Designing a minibinder against Shewanella peptide deformylase

This site on Shewanella peptide deformylase posed a mixed chemical problem: exposed backbone needed hydrogen-bond partners, while hydrophobic side chains lay among charged ones. A binder had to cover the greasy parts without stranding the polar groups.

Target sequence: MTQVQVAAIVTTGAEVLYRQALPVTEFNAALGELARTLMLTMEQASGVGIAAPQIGVSQRLFIVASRPNERYPDAPEMAPLLMVNPELLGHSEETEDGEEGCLSVPGTRLSIARYRWVDARWQDAQGKHHQQRLDGFIARIFQHELDHLDGITLLERIQLQERSPA

The starting binder had 78 residues and met the target with two helices and a C-terminal tail: QHHHLSAEELRRLQRPLIRIYLEIFRILRALREQTEDEEVKAILRRMERILTEILNAMMRAVNRALERRGQYKHAANF

Predicted structure:
């Protein structure tokens, strides 16, 4: 009898954080176990999201789990939502700055610009497709976790946003 | 005593420190990938680890300074 356990969170420097994560092609029991591992790991760490690369798994899935918190007291509360093979289909013209921390970049708090809303598409644990416009804090989480699937941590993101030539 | 950096000064240092960290880390990783000497690879991995520990310590120092001033809010962990 196997129990799903909290996984170790990999941190800055770990190779998996800088890879393009691979699409999920099989929607099976192993995917369910991975999703539960992500959930438990996020909950123990008091996160509002977590991506599979953060536990050493280079696959395209993450959890979005907005809730009110000290930095964002007006953040909406939601049941944790698994997103498999997520895609950003469109976005607002405007961005909004907001403070972000990351489980994989300990001790870091950075002001990051994110789109105010995104049109997102994803699959659930059974492979069914969903599409929805996300806004505000939920959109911010989505974009942060999507960066992890593309090998971008907060450190890379802030540099990309500052790379304007003189 | 007399030479404490303010929380604002520490926050201003974050950006250039991150930039320097990322550039050095990229160089170390590229060198590690170019060599086949396992002893050199081990040295380069150790350097990568030490560099990362320095960045993390500096980020913690900013957080502790903010806590002492009652200005720290925990960032949401994404």
């Amino acid at each position: 009898m196997t129990q799903v356990q909290v996984a170790a969170i990999v941190t800055t420097g770990a190779e998996v954080l800088y890879r393009q994560a691979l699409p999920v092609t099989e929607f099976n029991a192993a995917l369910g176990e991975l999703a539960r591992t992500l959930m438990l790991t996020m909950e123990q760490a008091s996160g509002v999201g977590i991506a599979a690369p953060q536990i050493g798994v280079s696959q395209r899935l993450f959890i979005v789990a907005s809730r009110p918190n000290e930095r964002y007291p007006d953040a909406p509360e939601m049941a944790p939502l698994l997103m498999v093979n997520p895609e950003l289909l469109g976005h607002s013209e405007e961005t909004e700055d907001g403070e972000e921390g990351c489980l994989s970049v300990p001790g870091t708090r950075l002001s990051i610009a994110r789109y105010r809303w995104v049109d997102a598409r994803w699959q659930d644990a059974q492979g069914k497709h969903h599409q929805q416009r996300l806004d505000g804090f939920i959109a911010r989480i989505f974009q942060h976790e999507l960066d992890h699937l593309d090998g971008i941590t907060l450190l890379e993101r802030i540099q990309l946003q500052e790379r304007s030539p003189a | 005593q007399h030479h404490h950096l303010s929380a604002e000064e520490l926050r201003r240092l974050q950006r250039p420190l991150i930039r320097i960290y990322l550039e050095i880390f990229r160089i170390l990783r590229a060198l590690r990938e170019q060599t086949e000497d396992e002893e050199v690879k081990a040295i380069l991995r150790r350097m990568e680890r030490i560099l990362t520990e320095i960045l993390n310590a500096m980020m913690r120092a900013v957080n502790r300074a903010l806590e002492r001033r009652g200005q720290y809010k925990h960032a949401a962990n994404f």

Nothing here was measured; both structures and binding effects were computed. A script chose the changes, and each mutant was built from and compared with the best design so far, which I call the reference. Changes always refer to the binder.

R60K, L66G and K73R together probably made no difference to predicted binding, so the reference stayed. Helix 2 positions 60 and 66 were marginal contacts at most. In the tail, K73 had rested against target E70 and R71 and made a backbone hydrogen bond to target R109, whereas arginine only grazed E70.

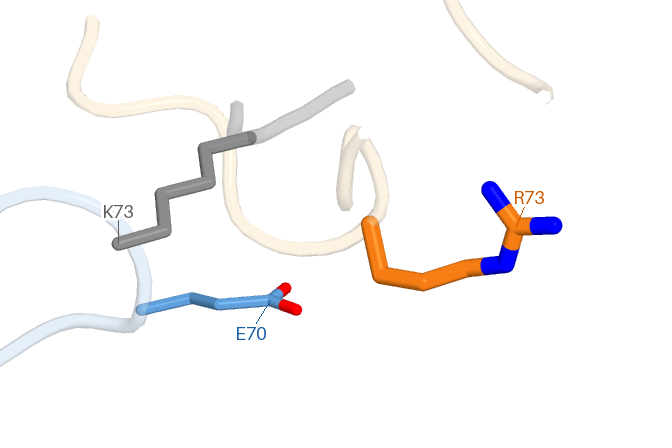
K73R near target E70, with the old binder laid onto the new pose; close-ups show old side chains gray, new ones orange and target residues blue. Dashes in these pictures mark polar contacts in a single prediction; the text counts only contacts that most of the models share.

For the N56L, K73R and A75V mutant, modelled binding was stronger, and it became the reference. On helix 2, leucine reached target T12, V105 and P106, where asparagine had lacked a steady partner. Tail V75 kept alanine's contact with target R109 and added E99 and E100, although binder R73 sat near the like-charged target R71. Extra nonpolar burial plausibly helped, but no change was isolated.

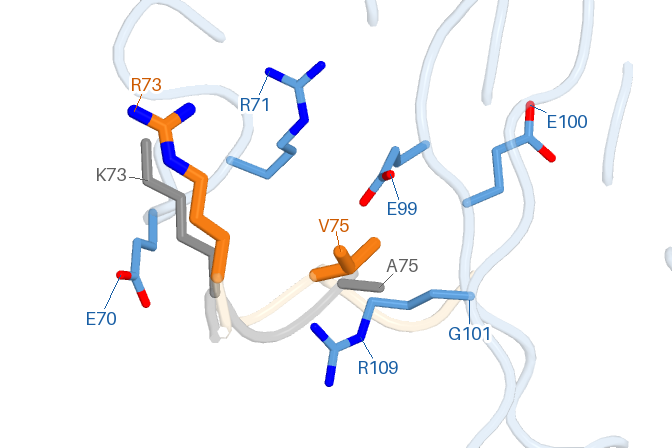
K73R and A75V among target E70, R71, E99, E100 and R109.

The takeaway for L22R, R73K and F78Y was that predicted binding held steady, and none was kept. On helix 1, R22 retained leucine's contacts and added a salt bridge to target E156. K73 returned to target E70 and R71, and the terminal Y78 occupied phenylalanine's pocket, lined by target F137, I141 and H144. The added polar contacts brought no net gain.

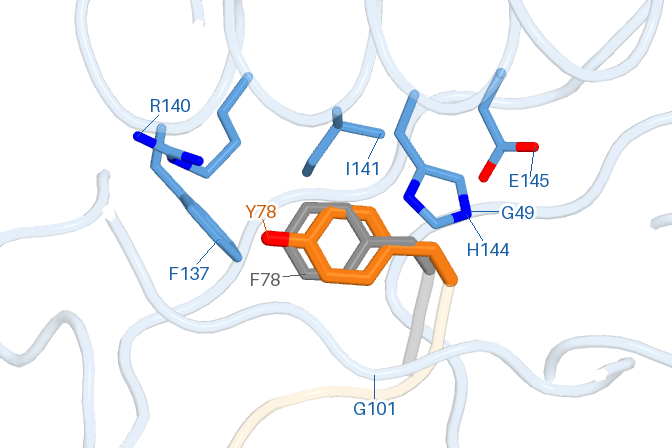
F78Y with target F137, R140, I141 and H144.

With Q14Y, F25Y and F78Y, computed affinity was far lower than the reference's. On helix 1, Q14 had skimmed target R109 and L110, and F25 had covered target G13. The mutant could not be placed reliably, so contacts offered no explanation. F78Y had been tolerated in other company, which cast some suspicion on the helix tyrosines.

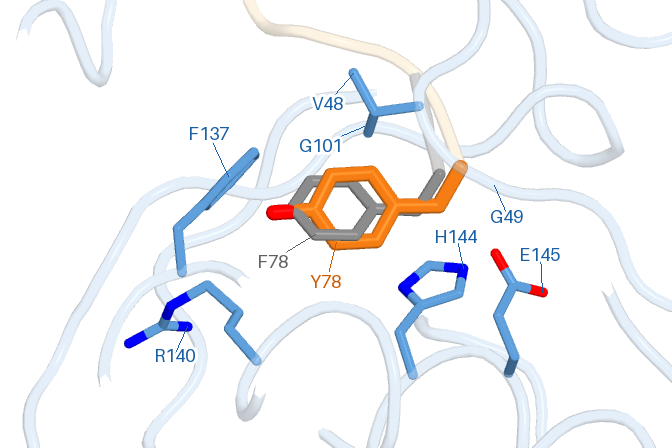
F78Y with target V48, F137, R140 and H144.

N63T probably improved modelled binding, and it was carried forward. Both residues leaned from helix 2 against target R109, but threonine hydrogen-bonded to its backbone, as binder Y72 now did too. The compact, branched side chain may have helped settle helix and tail around this target loop.

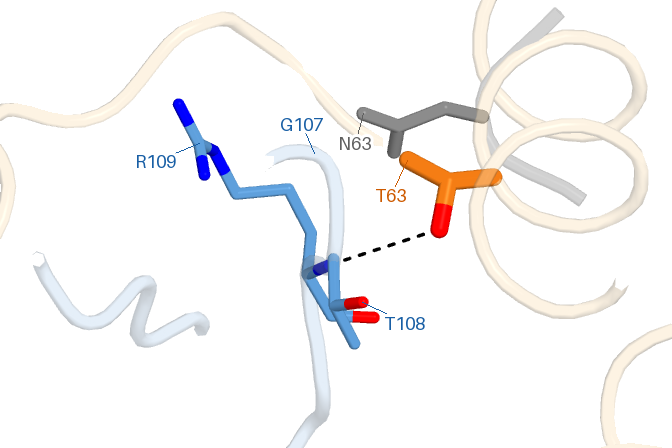
N63T beside target G107, T108 and R109, with the old binder laid onto the new pose.

The R11N, L22R and R32M mutant was predicted to bind far more weakly than the reference. Of these helix 1 residues, L22 had lain against target L155, E156 and Q159, R11 had brushed target E99, and R32 had lacked a stable contact. No trustworthy structure emerged, leaving the cause open.

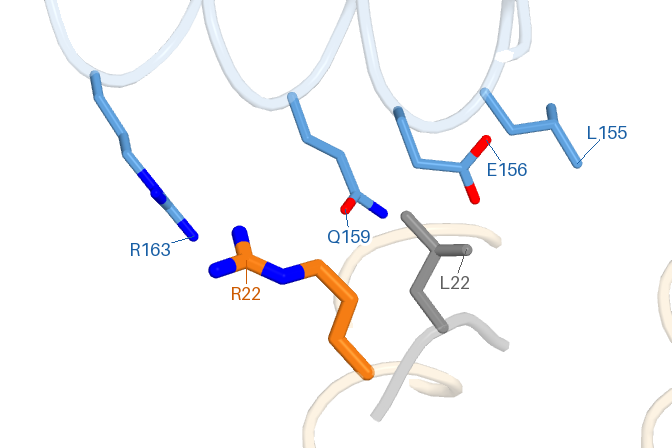
L22R with target L155, E156, Q159 and R163.

For R15H, L56Y and N77V, the upshot was that predicted binding deteriorated. H15 on helix 1 traded a backbone hydrogen bond to target Q159 for contact with I158, and Y56 added hydrogen bonds to target T12. In the tail, valine could not replace asparagine's hydrogen bond to the backbone of target C102, one possible reason for the decline.

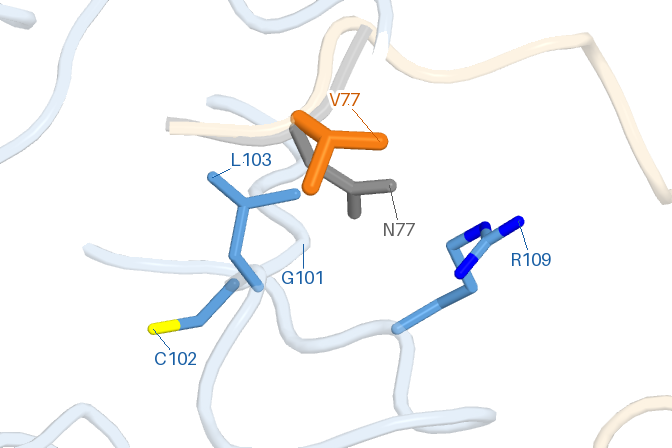
N77V beside target G101, C102, L103 and R109.

R11L alone gave lower computed affinity. Arginine had only fleetingly met target E99, and leucine found no steady partner. Binder Q14 and T63 also lost their hydrogen bonds to the backbone of target R109, suggesting that R11 mattered indirectly, perhaps through charge or helix positioning.

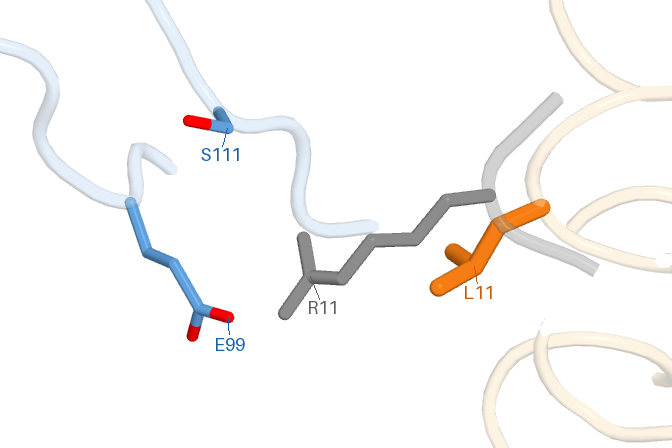
R11L near target E99 and S111.

L22V, R73L and A76G probably impaired binding, and the predicted loss was large. The shorter V22 no longer reached target E156, L73 lost a backbone hydrogen bond to target E99, and G76 gave up alanine's contact with target V48. Glycine may also have loosened the tail, though the effects could not be separated.

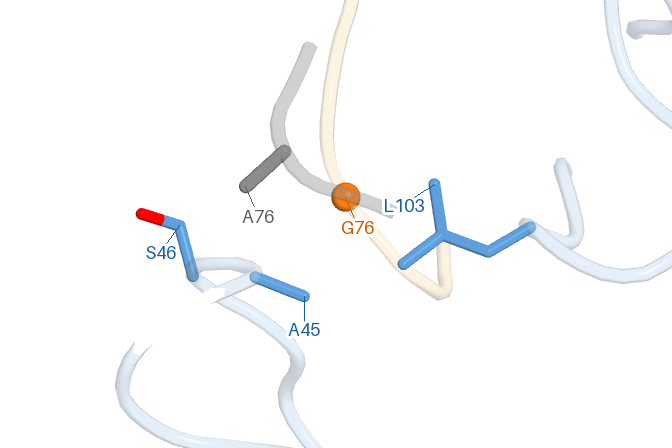
A76G near target A45, S46 and L103, with the old binder laid onto the new pose.

The N77D and F78M mutant bound more strongly in the model and became the reference. Aspartate preserved asparagine's contacts, including the bond to the backbone of target C102, and added a salt bridge with target R109. Flexible, nonpolar methionine took over the pocket, its backbone gaining hydrogen bonds to target Q54 and H144. Either change, or both, could have been responsible.

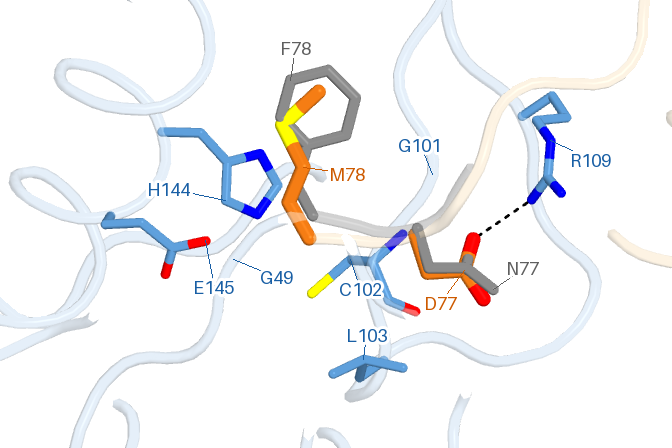
N77D and F78M with target G101, C102, L103, R109 and H144.

The verdict on L22M, D77N and M78R was that predicted binding deteriorated sharply. The binder shifted, M22 lost leucine's contact with target L155, and positions 77 and 78 both disengaged. Since asparagine had sat comfortably at 77 before, I suspected the cost of putting arginine's charge into a largely hydrophobic pocket beside target R140.

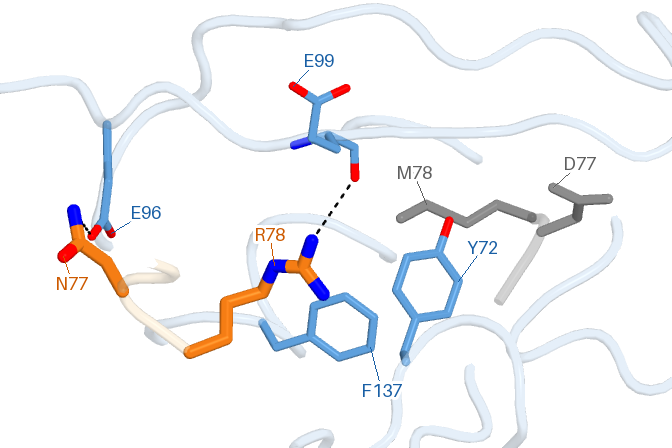
D77N and M78R with target Y72, E96, E99 and F137, the old binder laid onto the new pose.

F25M left computed affinity similar, and phenylalanine stayed. Methionine made only glancing contact with target G13, where the ring had rested, while binder R19 gained a salt bridge to target E162. An aromatic ring seemed dispensable here.

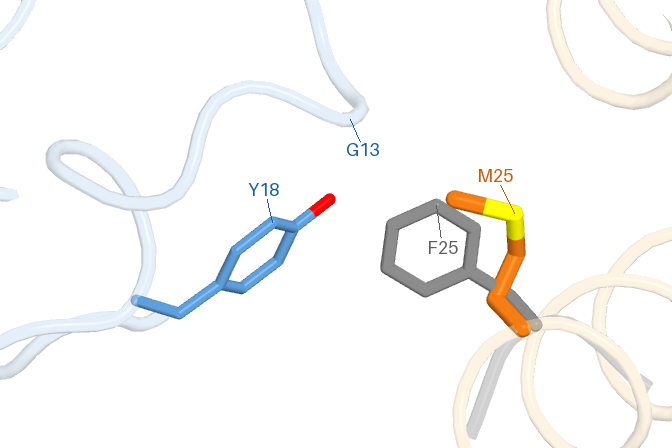
F25M near target G13 and Y18.

The tail changes Q71L, Y72K and D77H probably impaired modelled binding. Position 71 had been peripheral, but binder Y72 had lain against target E99 and R109 and bonded to the latter's backbone, all of which lysine lost. Histidine gave up aspartate's salt bridge to target R109 and its bond to target C102. Both losses suggested a poorer match around that arginine.

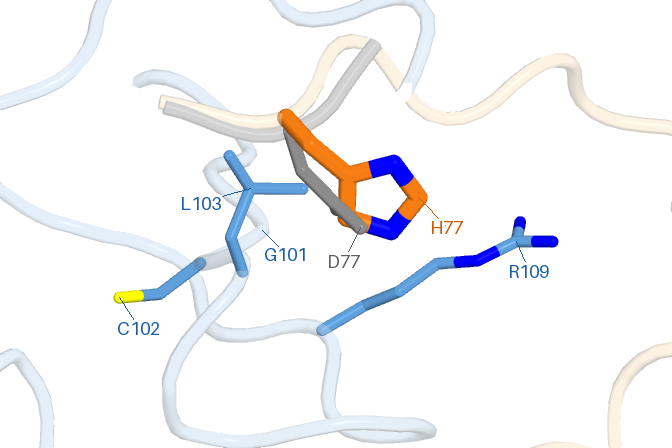
D77H beside target G101, C102, L103 and R109.

The R29Y mutant's predicted binding was on par with the reference's, and it was not kept. On helix 1, a faint contact with target Y18 gave way to a hydrogen bond with target E15, which perhaps gained little over bonding to water.

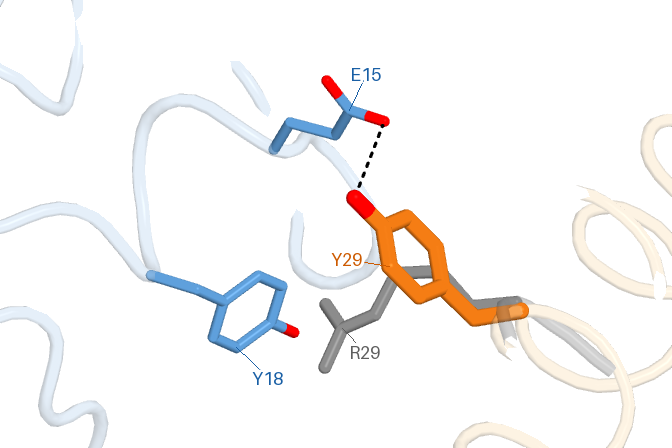
R29Y near target E15 and Y18.

For L55F, H74G and A76P, the takeaway was that predicted binding improved, making this the reference. F55 on helix 2 kept leucine's contact with target L155, while G74 lost backbone hydrogen bonds to target E70 and R71. Proline extended alanine's contact with target V48 to target N69 and Y72, and gained a backbone bond to target G101. Its ring may have stiffened the tail in a suitable shape, though it was not tested alone.

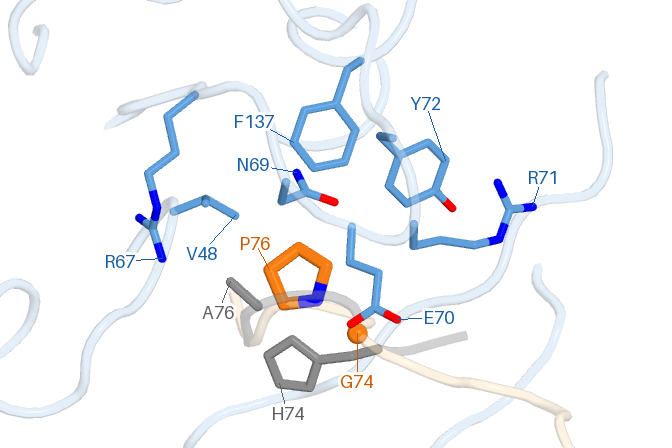
H74G and A76P among target V48, N69, E70, R71 and Y72.

With F55Y and P76A, computed affinity was far lower. Y55 still met target L155, but alanine lost the contacts with target N69 and Y72 and the bond to G101. Earlier references had managed with alanine, so its pairing with the flexible binder G74, or the new hydroxyl at 55, may have added to the cost.

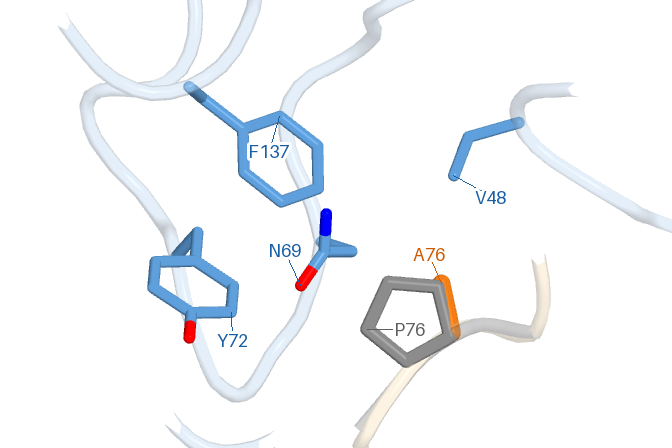
P76A with target V48, N69, Y72 and F137.

The best design overall carried L55F, N56L, N63T, K73R, H74G, A75V, A76P, N77D and F78M, and was predicted to bind far better than the start.

Final sequence: QHHHLSAEELRRLQRPLIRIYLEIFRILRALREQTEDEEVKAILRRMERILTEIFLAMMRAVTRALERRGQYRGVPDM

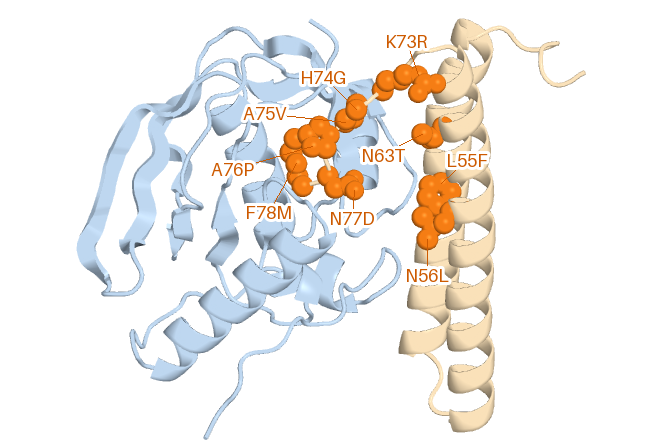
The whole final complex, with the target pale blue, the binder pale orange and side chains that differ from the start as orange spheres.

The predictions favored a tail whose backbone paired with target V48, G101 and L103. Its preferred side chains were valine at 75, proline at 76, aspartate at 77 facing target R109, and an uncharged pocket filler such as methionine at 78, although each arrived alongside other changes. Binder Y72 and T63 also gathered around target R109, and threonine was the only isolated gain. On the helices, the models favored hydrophobic I18, L22 and F55 against target L155, and L56 against target V105 and P106, with some freedom at binder positions 25 and 29.

The predictions argued directly against leucine at binder position 11. With less certainty, because the changes came in groups, they also disfavored arginine at 78, valine or histidine at 77, lysine at 72, a smaller residue in place of P76, and tyrosine at 14, 25, 55 or 56.